Changing a nanobody against a Trm112 family protein

A threonine in a loop near the end of the target chain sat among several residues of the starting nanobody, offering them a hydroxyl, a methyl group and its backbone. The target was a Trm112 family protein from Rhodanobacteraceae, possibly a single domain of it. All structures and outcomes here came from a structural model, so they are plausible predictions that no experiment has checked.

Target sequence: MDQRLLSLLRCPASQAPLRPLRRDELDALNRTIAAGTATLADGQPWRTPLQAALITEDRARVYRIEDGIPVMLADQAIPTIGLDGPGDA

Starting nanobody: QVQLQESGGGLVQAGGSLRLSCAASGRTSGDFNMGWFRQAPGKEREFVTAINGIFGSTNYADSVKGRFTISRDNAKNTAYLQMNSLKPEDTAVYYCAGSGKLNALREEGFDYWGQGTQVTVSS

Backbone model:
């Protein structure tokens, strides 16, 4: 990922800065994806292992990179904790 | 199969503090999410807080934000709930809950439950 492009990206839901997932984070996320236990923010399951992804600085949301292009859509994020609970969503 | 055991409940004066622990055993990994729910007499069980096992992200119910802090020791497979500035309204049975789902928050997303520990806050 071009560092200049990365520095311009902001989470479409929270405006938080983004960073690439580390290898160990990506591997752990891919185990969850392989187990069928990851869902997108729109509620749809996600079952395709990732080669790369971005995470918000607060670690709340993961954004996929598909064919070198970040999918910067709030409903297409992979939340790392439930975002629609009784508190902040 | 995962087993959860809470400890640390008790009686405390309003304004006081308690720390709850929840030890997970069985087929656990560092990817396992943990959370706390509570049930006051005559009320439905409600979400308090959760922590993600992979990323450490947290969510707090509005009623406890700024007063409660969840943390986790992955080496011990144990979650902690530090409860400060306790109010009589915090009186409830506190349940530890666990999930293998990446982003569980709602009660239906948690598959494993402890037996509960009583917290009583006197005025």
């Amino acid at each position: 990922m071009d560092q200049r492009l990365l520095s311009l990206l902001r989470c479409p839901a929270s405006q938080a800065p983004l960073r690439p997932l580390r290898r160990d984070e990506l591997d752990a996320l891919n185990r969850t994806i392989a187990a069928g236990t990851a869902t997108l923010a729109d509620g749809q399951p996600w079952r395709t292992p990732l080669q790369a992804a971005l995470i918000t600085e607060d670690r709340a949301r993961v954004y996929r990179i598909e064919d070198g292009i970040p999918v910067m859509l709030a409903d297409q994020a992979i939340p790392t904790i439930g975002l629609d609970g009784p508190g902040d969503a | 199969q995962v087993q959860l055991q809470e400890s640390g409940g008790g009686l405390v004066q309003a304004g006081g503090s308690l720390r709850l622990s929840c030890a997970a055993s069985g087929r656990t990994s560092g990817d396992f999410n943990m959370g706390w729910f509570r049930q006051a007499p005559g009320k439905e069980r409600e979400f308090v807080t959760a922590i993600n096992g992979i990323f450490g992200s947290t969510n707090y119910a509005d009623s406890v934000k700024g007063r409660f802090t969840i943390s986790r020791d992955n080496a011990k497979n144990t979650a902690y709930l530090q409860m400060n500035s306790l109010k009589p309204e915090d009186t409830a049975v506190y349940y530890c809950a666990g999930s293998g789902k990446l982003n569980a928050l709602r009660e239906e997303g948690f598959d494993y439950w402890g037996q509960g520990t009583q917290v009583t806050v006197s005025s």

Numbering ran sequentially along each chain, without an antibody scheme. That threonine was target Thr80, and the binder's CDR2 lay against it and Ile81. CDR3 reached the target's Thr37 loop, while Asp31 in CDR1 formed a salt bridge with target Arg31. Each variant was compared with the parent sequence, the best design up to that point. Changes always refer to the binder.

Variant 1 combined Asn52→His in CDR2 with Gly100→Tyr and Lys101→Ala in CDR3. Asn52 had hydrogen-bonded to the backbone of target Thr80, Gly100 had bonded through its own backbone to target Thr37, and Lys101 had grazed Thr37. The variant ranked lower. His52 and Ala101 rested against the target, but both bonds were gone, as was the bond from binder Asn103 to the backbone of target Pro79. These polar losses may explain the drop.

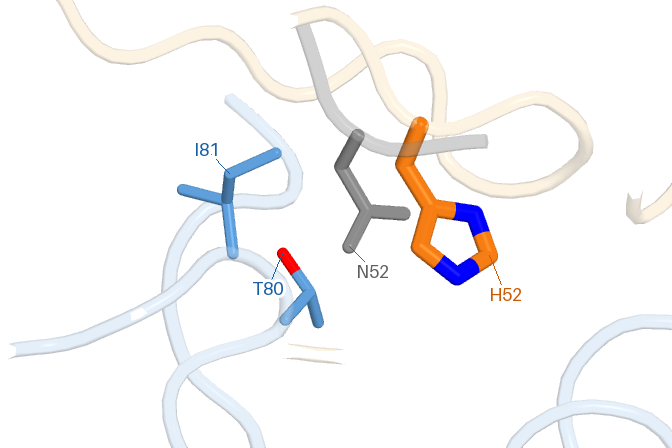
Asn52→His beside target Thr80 and Ile81, with the old side chain gray, the new one orange and target residues blue. Only one of the repeated predictions is pictured each time, with dashes for its possible hydrogen bonds; the discussion ignores those that don't recur across predictions.

Variant 2 made Asn52→Lys, Leu105→Ile and Arg106→Thr. Asn52 had bonded to target Thr80; in CDR3, Leu105 had leaned on target Gly82 and Arg106 had no lasting partner. The predicted effect was strongly negative, with no reliable binding pose. A long, charged lysine may have fitted poorly beside Thr80.

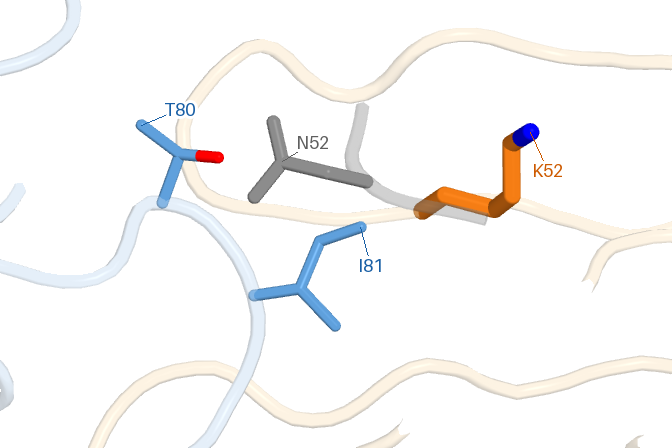
Asn52→Lys near target Thr80 and Ile81.

Variant 3 carried Asn52→Tyr, Ser57→Leu and Leu105→Asn. Asn52 and Leu105 had touched target Thr80 and Gly82, while Ser57 in CDR2 had hydrogen-bonded to both the side chain and backbone of Thr80. The changes were predicted to destabilize the complex severely, and no clear pose emerged. Leucine has no hydroxyl to replace the serine's, a plausible contributor.

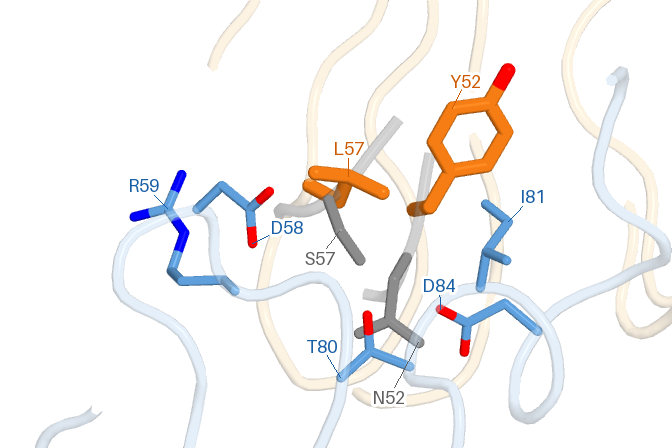
Ser57→Leu and Asn52→Tyr with target Arg59, Thr80 and Ile81.

Variant 4 changed CDR2 through Ile51→Phe, Ile54→Leu and Phe55→Tyr. Ile51 had brushed target Ile81, and Ile54 had rested on Ala28 of a target helix. Phe55 had nestled among target Leu21, Glu25, Ile55 and Thr80, its backbone bonded to target Arg59. This sequence ranked far lower and could not be placed reliably. Tyrosine's hydroxyl may have been unwelcome in that largely nonpolar patch.

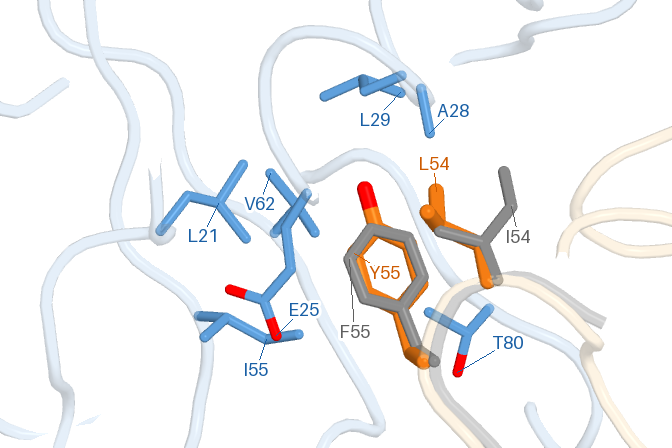
Phe55→Tyr and Ile54→Leu among target Leu21, Glu25, Ala28, Ile55 and Thr80.

Variant 5 brought Ala50→Met, Asn52→Ser and Leu102→His. Ala50 had skimmed target Ile81 and Asn52 had bonded to Thr80. Leu102 in CDR3 had lain against target Leu29, Thr32 and Ala38, pairing backbones with Thr37. The predicted effect was sharply negative, leaving the pose uncertain. A polar ring probably suited that surface less well than leucine.

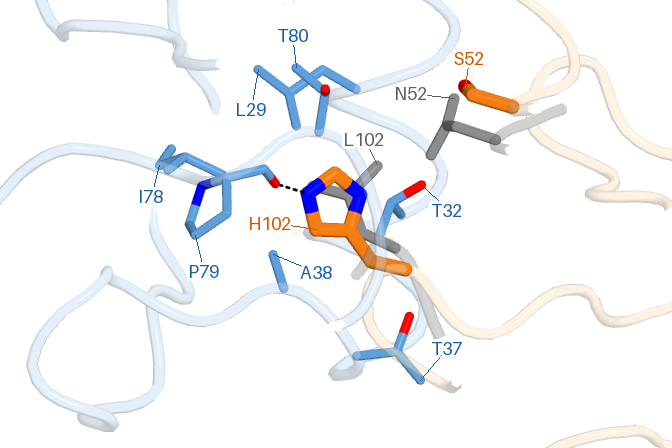
Leu102→His and Asn52→Ser with target Leu29, Thr32, Ala38 and Thr80.

In variant 6, Phe55→Asp accompanied Gly100→Tyr and Arg106→Gly. Phe55 had covered the target's Leu21 patch, Gly100 had bonded to target Thr37, and Arg106 had been free. Heavy destabilization was predicted, with no settled pose. Aspartate would put a negative charge among nonpolar groups and near target Glu25, both likely costs.

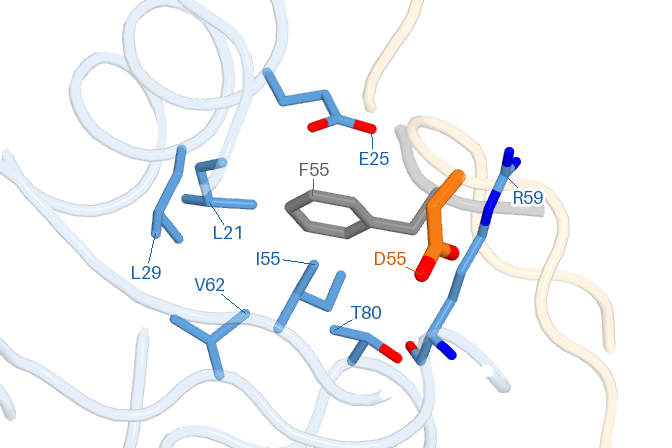
Phe55→Asp, overlaid on the parent's pose, near target Leu21, Glu25 and Ile55.

Variant 7 introduced Ile54→Arg, Thr58→Ile and Gly100→Leu. The old residues had respectively rested on target Ala28, grazed Ile81 and bonded to Thr37. The ranking fell. Arg54 still touched Ala28 but came close to target Arg31, suggesting repulsion between positive charges. Ile58 stayed marginal, and Leu100 lacked the Thr37 bond.

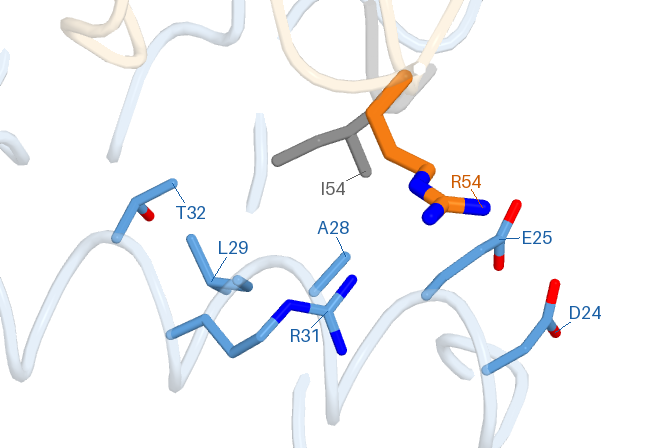
Ile54→Arg beside target Ala28 and Arg31.

Variant 8 joined Ile54→Asn, Phe55→Tyr and Ser57→Arg, at positions that had held target Ala28, the Leu21 patch and Thr80. It ranked far below the parent sequence and found no dependable pose. Two nonpolar contacts became more polar and a small hydroxyl gave way to a bulky charge; any of these could have mattered.

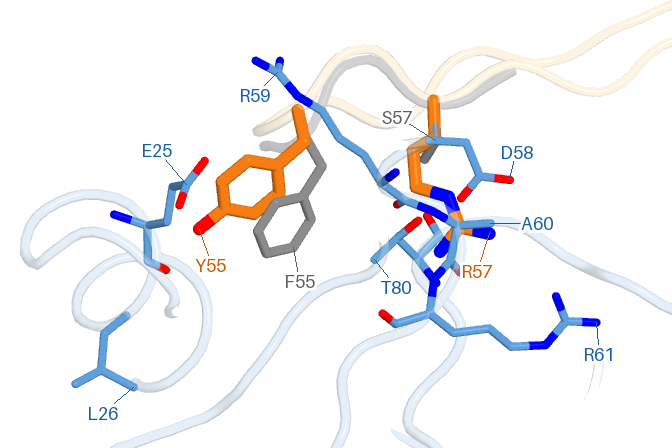
Phe55→Tyr and Ser57→Arg, overlaid on the parent's pose, near target Glu25, Arg59 and Thr80.

Variant 9 made Asn52→His, Ala104→Pro and Leu105→Pro. Asn52 had bonded to target Thr80, Ala104 had brushed Ile81 and Gly82, and Leu105 had leaned on Gly82. The predicted effect was negative. His52 kept the bond this time, but the prolines made only glancing contact, and binder Asn103 lost its backbone bond to Gly82. Consecutive prolines may have constrained CDR3 awkwardly.

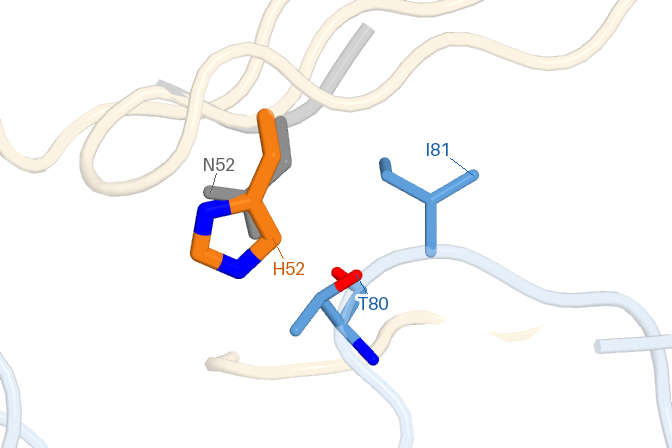
Asn52→His against target Thr80 and Ile81.

Variant 10 had Ile54→Val, Phe55→Val and Ala104→Glu, replacing residues on target Ala28, in the Leu21 patch and at the edge of Ile81 and Gly82. It was predicted to destabilize the complex. Val54 added contact with target Leu29, but Val55 kept only target Ile55, Thr80 and the Arg59 bond, and binder Asn52 left Thr80. Valine was probably too short to reach Leu21 and Glu25.

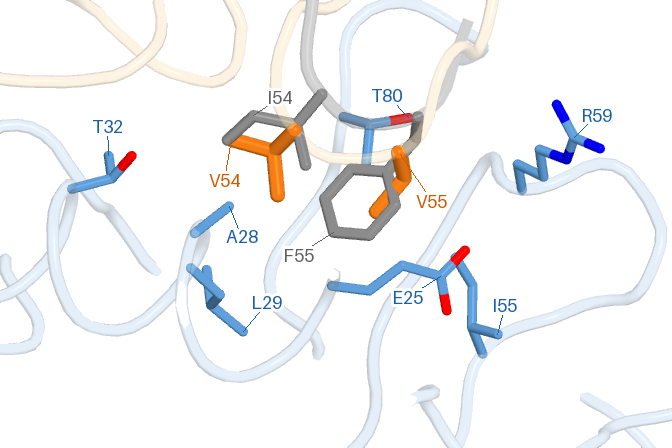
Phe55→Val and Ile54→Val with target Glu25, Ala28, Leu29, Ile55 and Thr80.

Variant 11 combined Phe55→Asp, Leu105→Ser and Arg106→His. Phe55 had filled the target's Leu21 patch, Leu105 had touched target Gly82, and Arg106 had lacked a partner. The ranking dropped steeply and the pose was unresolved. As in variant 6, a charge in place of the ring was the likeliest cause.

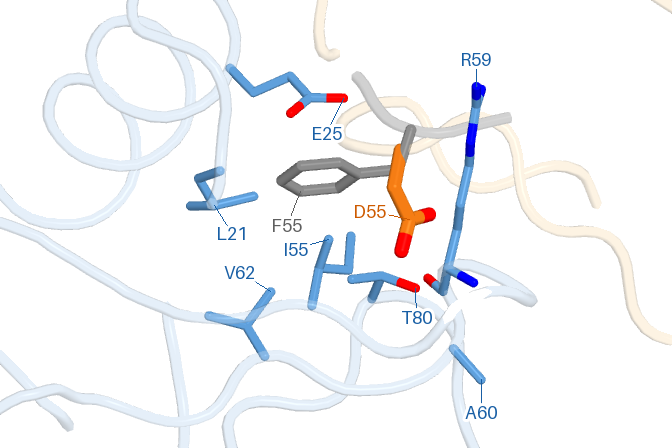
Phe55→Asp, overlaid on the parent's pose, facing target Leu21, Glu25 and Ile55.

Variant 12 carried Phe55→Asp, Gly100→Ser and Leu102→Ser, where the parent sequence had contacted the target's Leu21 patch, Thr37 and the surface around Thr32. The predicted effect was strongly negative, without a credible pose. Both hydrophobic anchors had become small and polar, presumably leaving little to bury.

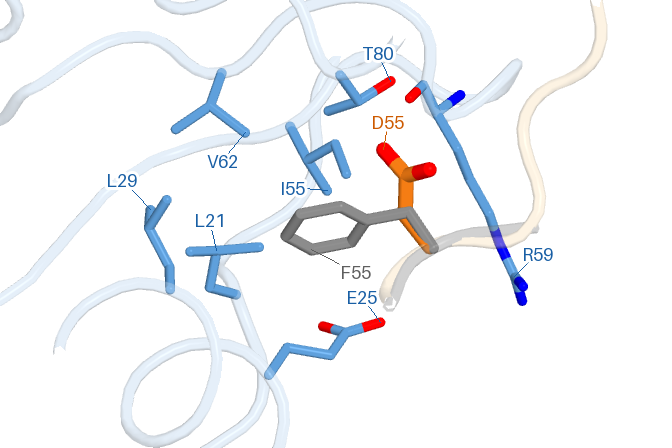
Phe55→Asp, overlaid on the parent's pose, among target Leu21, Leu29, Ile55 and Thr80.

Variant 13 made Phe55→Leu, Leu102→Ile and Ala104→Pro. The first two old residues had covered the patches at target Leu21 and Thr32, and Ala104 had grazed Ile81 and Gly82. The complex was predicted to be much less stable, with no trustworthy pose. All three positions stayed nonpolar, so shape probably mattered as well as hydrophobicity.

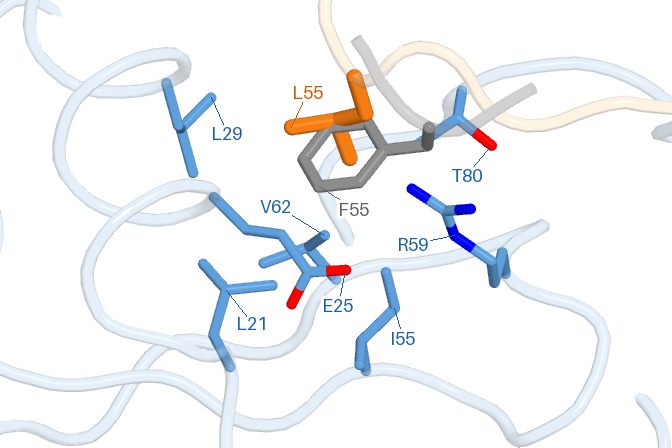
Phe55→Leu near target Leu21, Glu25, Ile55 and Thr80.

Variant 14 brought Asn59→Thr in CDR2, Ala104→Pro and Leu105→Ser. Asn59 had touched target Ile81 and bonded to the Gly82 backbone, while Ala104 and Leu105 had lain by Gly82. It ranked higher and became the parent sequence. All three new residues only skimmed the target, and the bonds from binder positions 59 and 103 to Gly82 disappeared, so the contacts did not explain the gain. Proline may have steadied the loop, with serine better suited than leucine to an exposed edge.

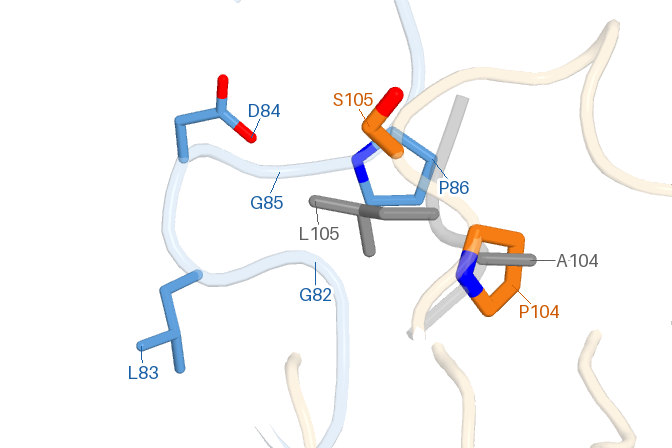
Leu105→Ser and Ala104→Pro along target Gly82 to Pro86.

Variant 15 introduced Phe32→Leu in CDR1, Asn52→Ser and Gly100→Leu. In the new parent sequence, Phe32 had no steady target contact, Asn52 bonded to target Thr80 and touched Ile81, and Gly100 grazed Thr37. The predicted effect was positive, and all three changes were kept. Ser52 retained the bond, while Leu32 and Leu100 added no direct contact. Binder Ala50, Asn103 and Arg106 gained contacts with target Ile81, Thr39 and Asp84 respectively, though Phe55 left Leu21. The loops may have settled better. Ser52 and Leu100 had each appeared in a lower-ranked variant, so neither guaranteed a gain.

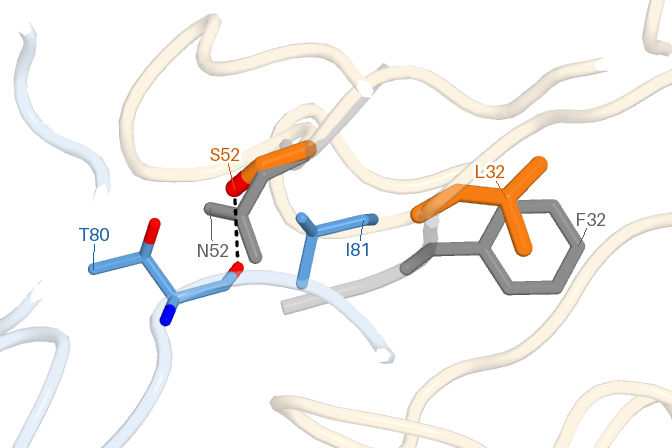
Asn52→Ser and Phe32→Leu, shown with target Thr80 and Ile81.

Variant 16 made Asn33→Thr, Lys101→Tyr and Gly109→Glu. Asn33 in CDR1 had brushed target Ile81; in CDR3, Lys101 had rested on target Thr37 and Gly109 had been free. The changes were predicted to stabilize the complex and were carried forward. Tyr101 lay on Thr37, and the other two added no contact. Binder framework residue Phe47 now met target Gly85 and Pro86, and Phe55 regained Leu21. This wider nonpolar contact may have outweighed the loss of Ser52's bond to Thr80.

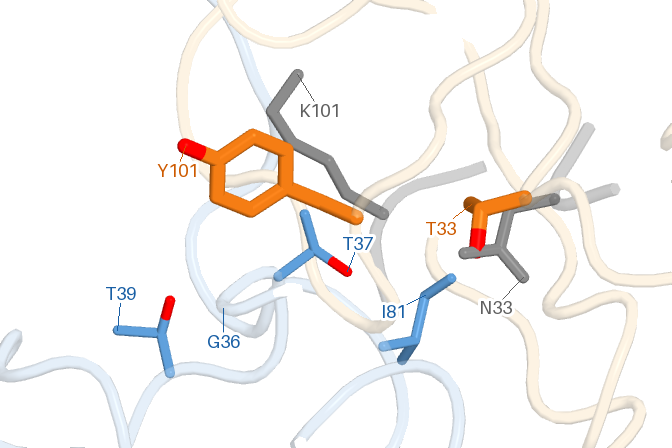
Lys101→Tyr and Asn33→Thr with target Thr37, Thr39 and Ile81.

Variant 17 combined Phe55→His, Thr58→Arg and Glu107→His. Phe55 had occupied the target's Leu21 patch, Thr58 had skimmed target Ile81, and Glu107 in CDR3 had grazed target Pro86 and Gly87. It ranked far lower, with no firm pose. Histidine's smaller, polar ring was probably a poor substitute for phenylalanine.

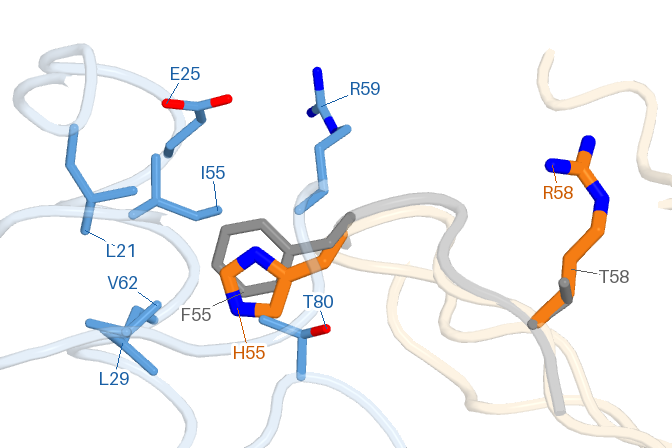
Phe55→His, overlaid on the parent's pose, near target Leu21, Glu25 and Ile55.

Variant 18 carried Ser57→Leu, Tyr101→Leu and Asn103→Trp. Ser57 had bonded to target Thr80 and Tyr101 had rested on Thr37. Asn103 had bonded to the backbones of target Thr39 and Pro79 while touching Ile81. A large destabilization was predicted, and the pose could not be fixed. Bulky side chains likely disrupted both sets of hydrogen bonds.

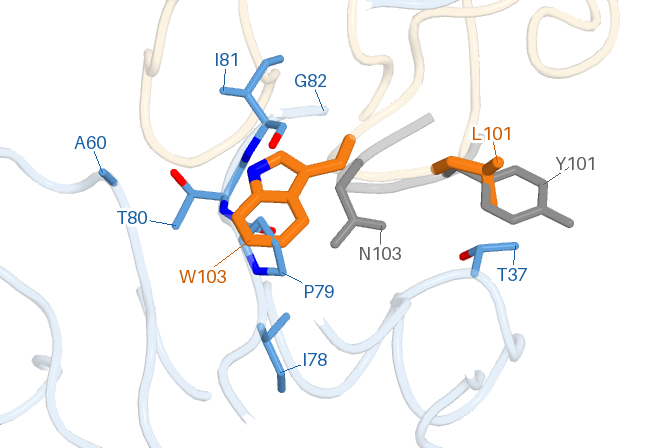
Asn103→Trp and Tyr101→Leu, overlaid on the parent's pose, near target Thr37, Pro79 and Ile81.

The best design overall was variant 16, which included the changes of variants 14 and 15. It ranked far above the start, and its interface was predicted with confidence.

Final sequence: QVQLQESGGGLVQAGGSLRLSCAASGRTSGDLTMGWFRQAPGKEREFVTAISGIFGSTTYADSVKGRFTISRDNAKNTAYLQMNSLKPEDTAVYYCAGSLYLNPSREEEFDYWGQGTQVTVSS

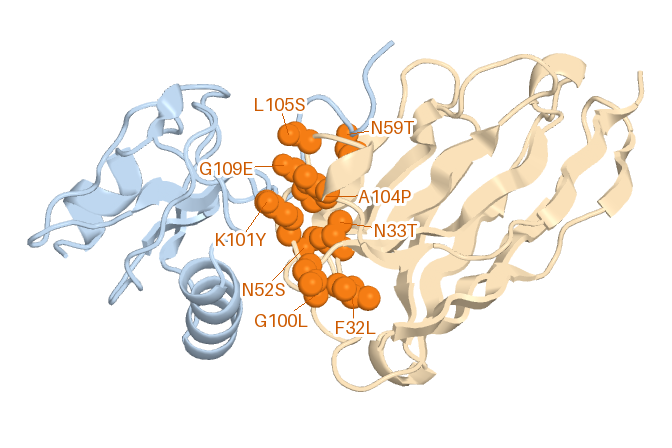
The final complex, with the target pale blue, the binder pale orange and side chains that differ from the start as orange spheres.

Because changes always came in groups, the preferences at single positions were inferences. The predictions favored two hydrophobic anchors on the binder: Phe55 against target Leu21, Glu25, Ile55 and Thr80, and Leu102 against target Thr32, Ala38 and Thr80. They also favored compact hydrogen-bonding side chains, with Ser57 at target Thr80 and Asn103 at the backbones of Thr39 and Pro79. Every variant that replaced one of these four ranked lower.

Around that core, the favored design kept binder Asp31 paired with target Arg31 and Ile54 on target Ala28. Binder positions 100 to 102 lay along target Thr37, and Phe37, Phe47 and Phe110 gathered on target Pro86. Binder positions 52, 59, 100, 101, 104 and 105 left room for change. The predictions argued against charged, polar or reshaped anchors, bulk at binder positions 52, 57 and 103, and a positive charge near target Arg31.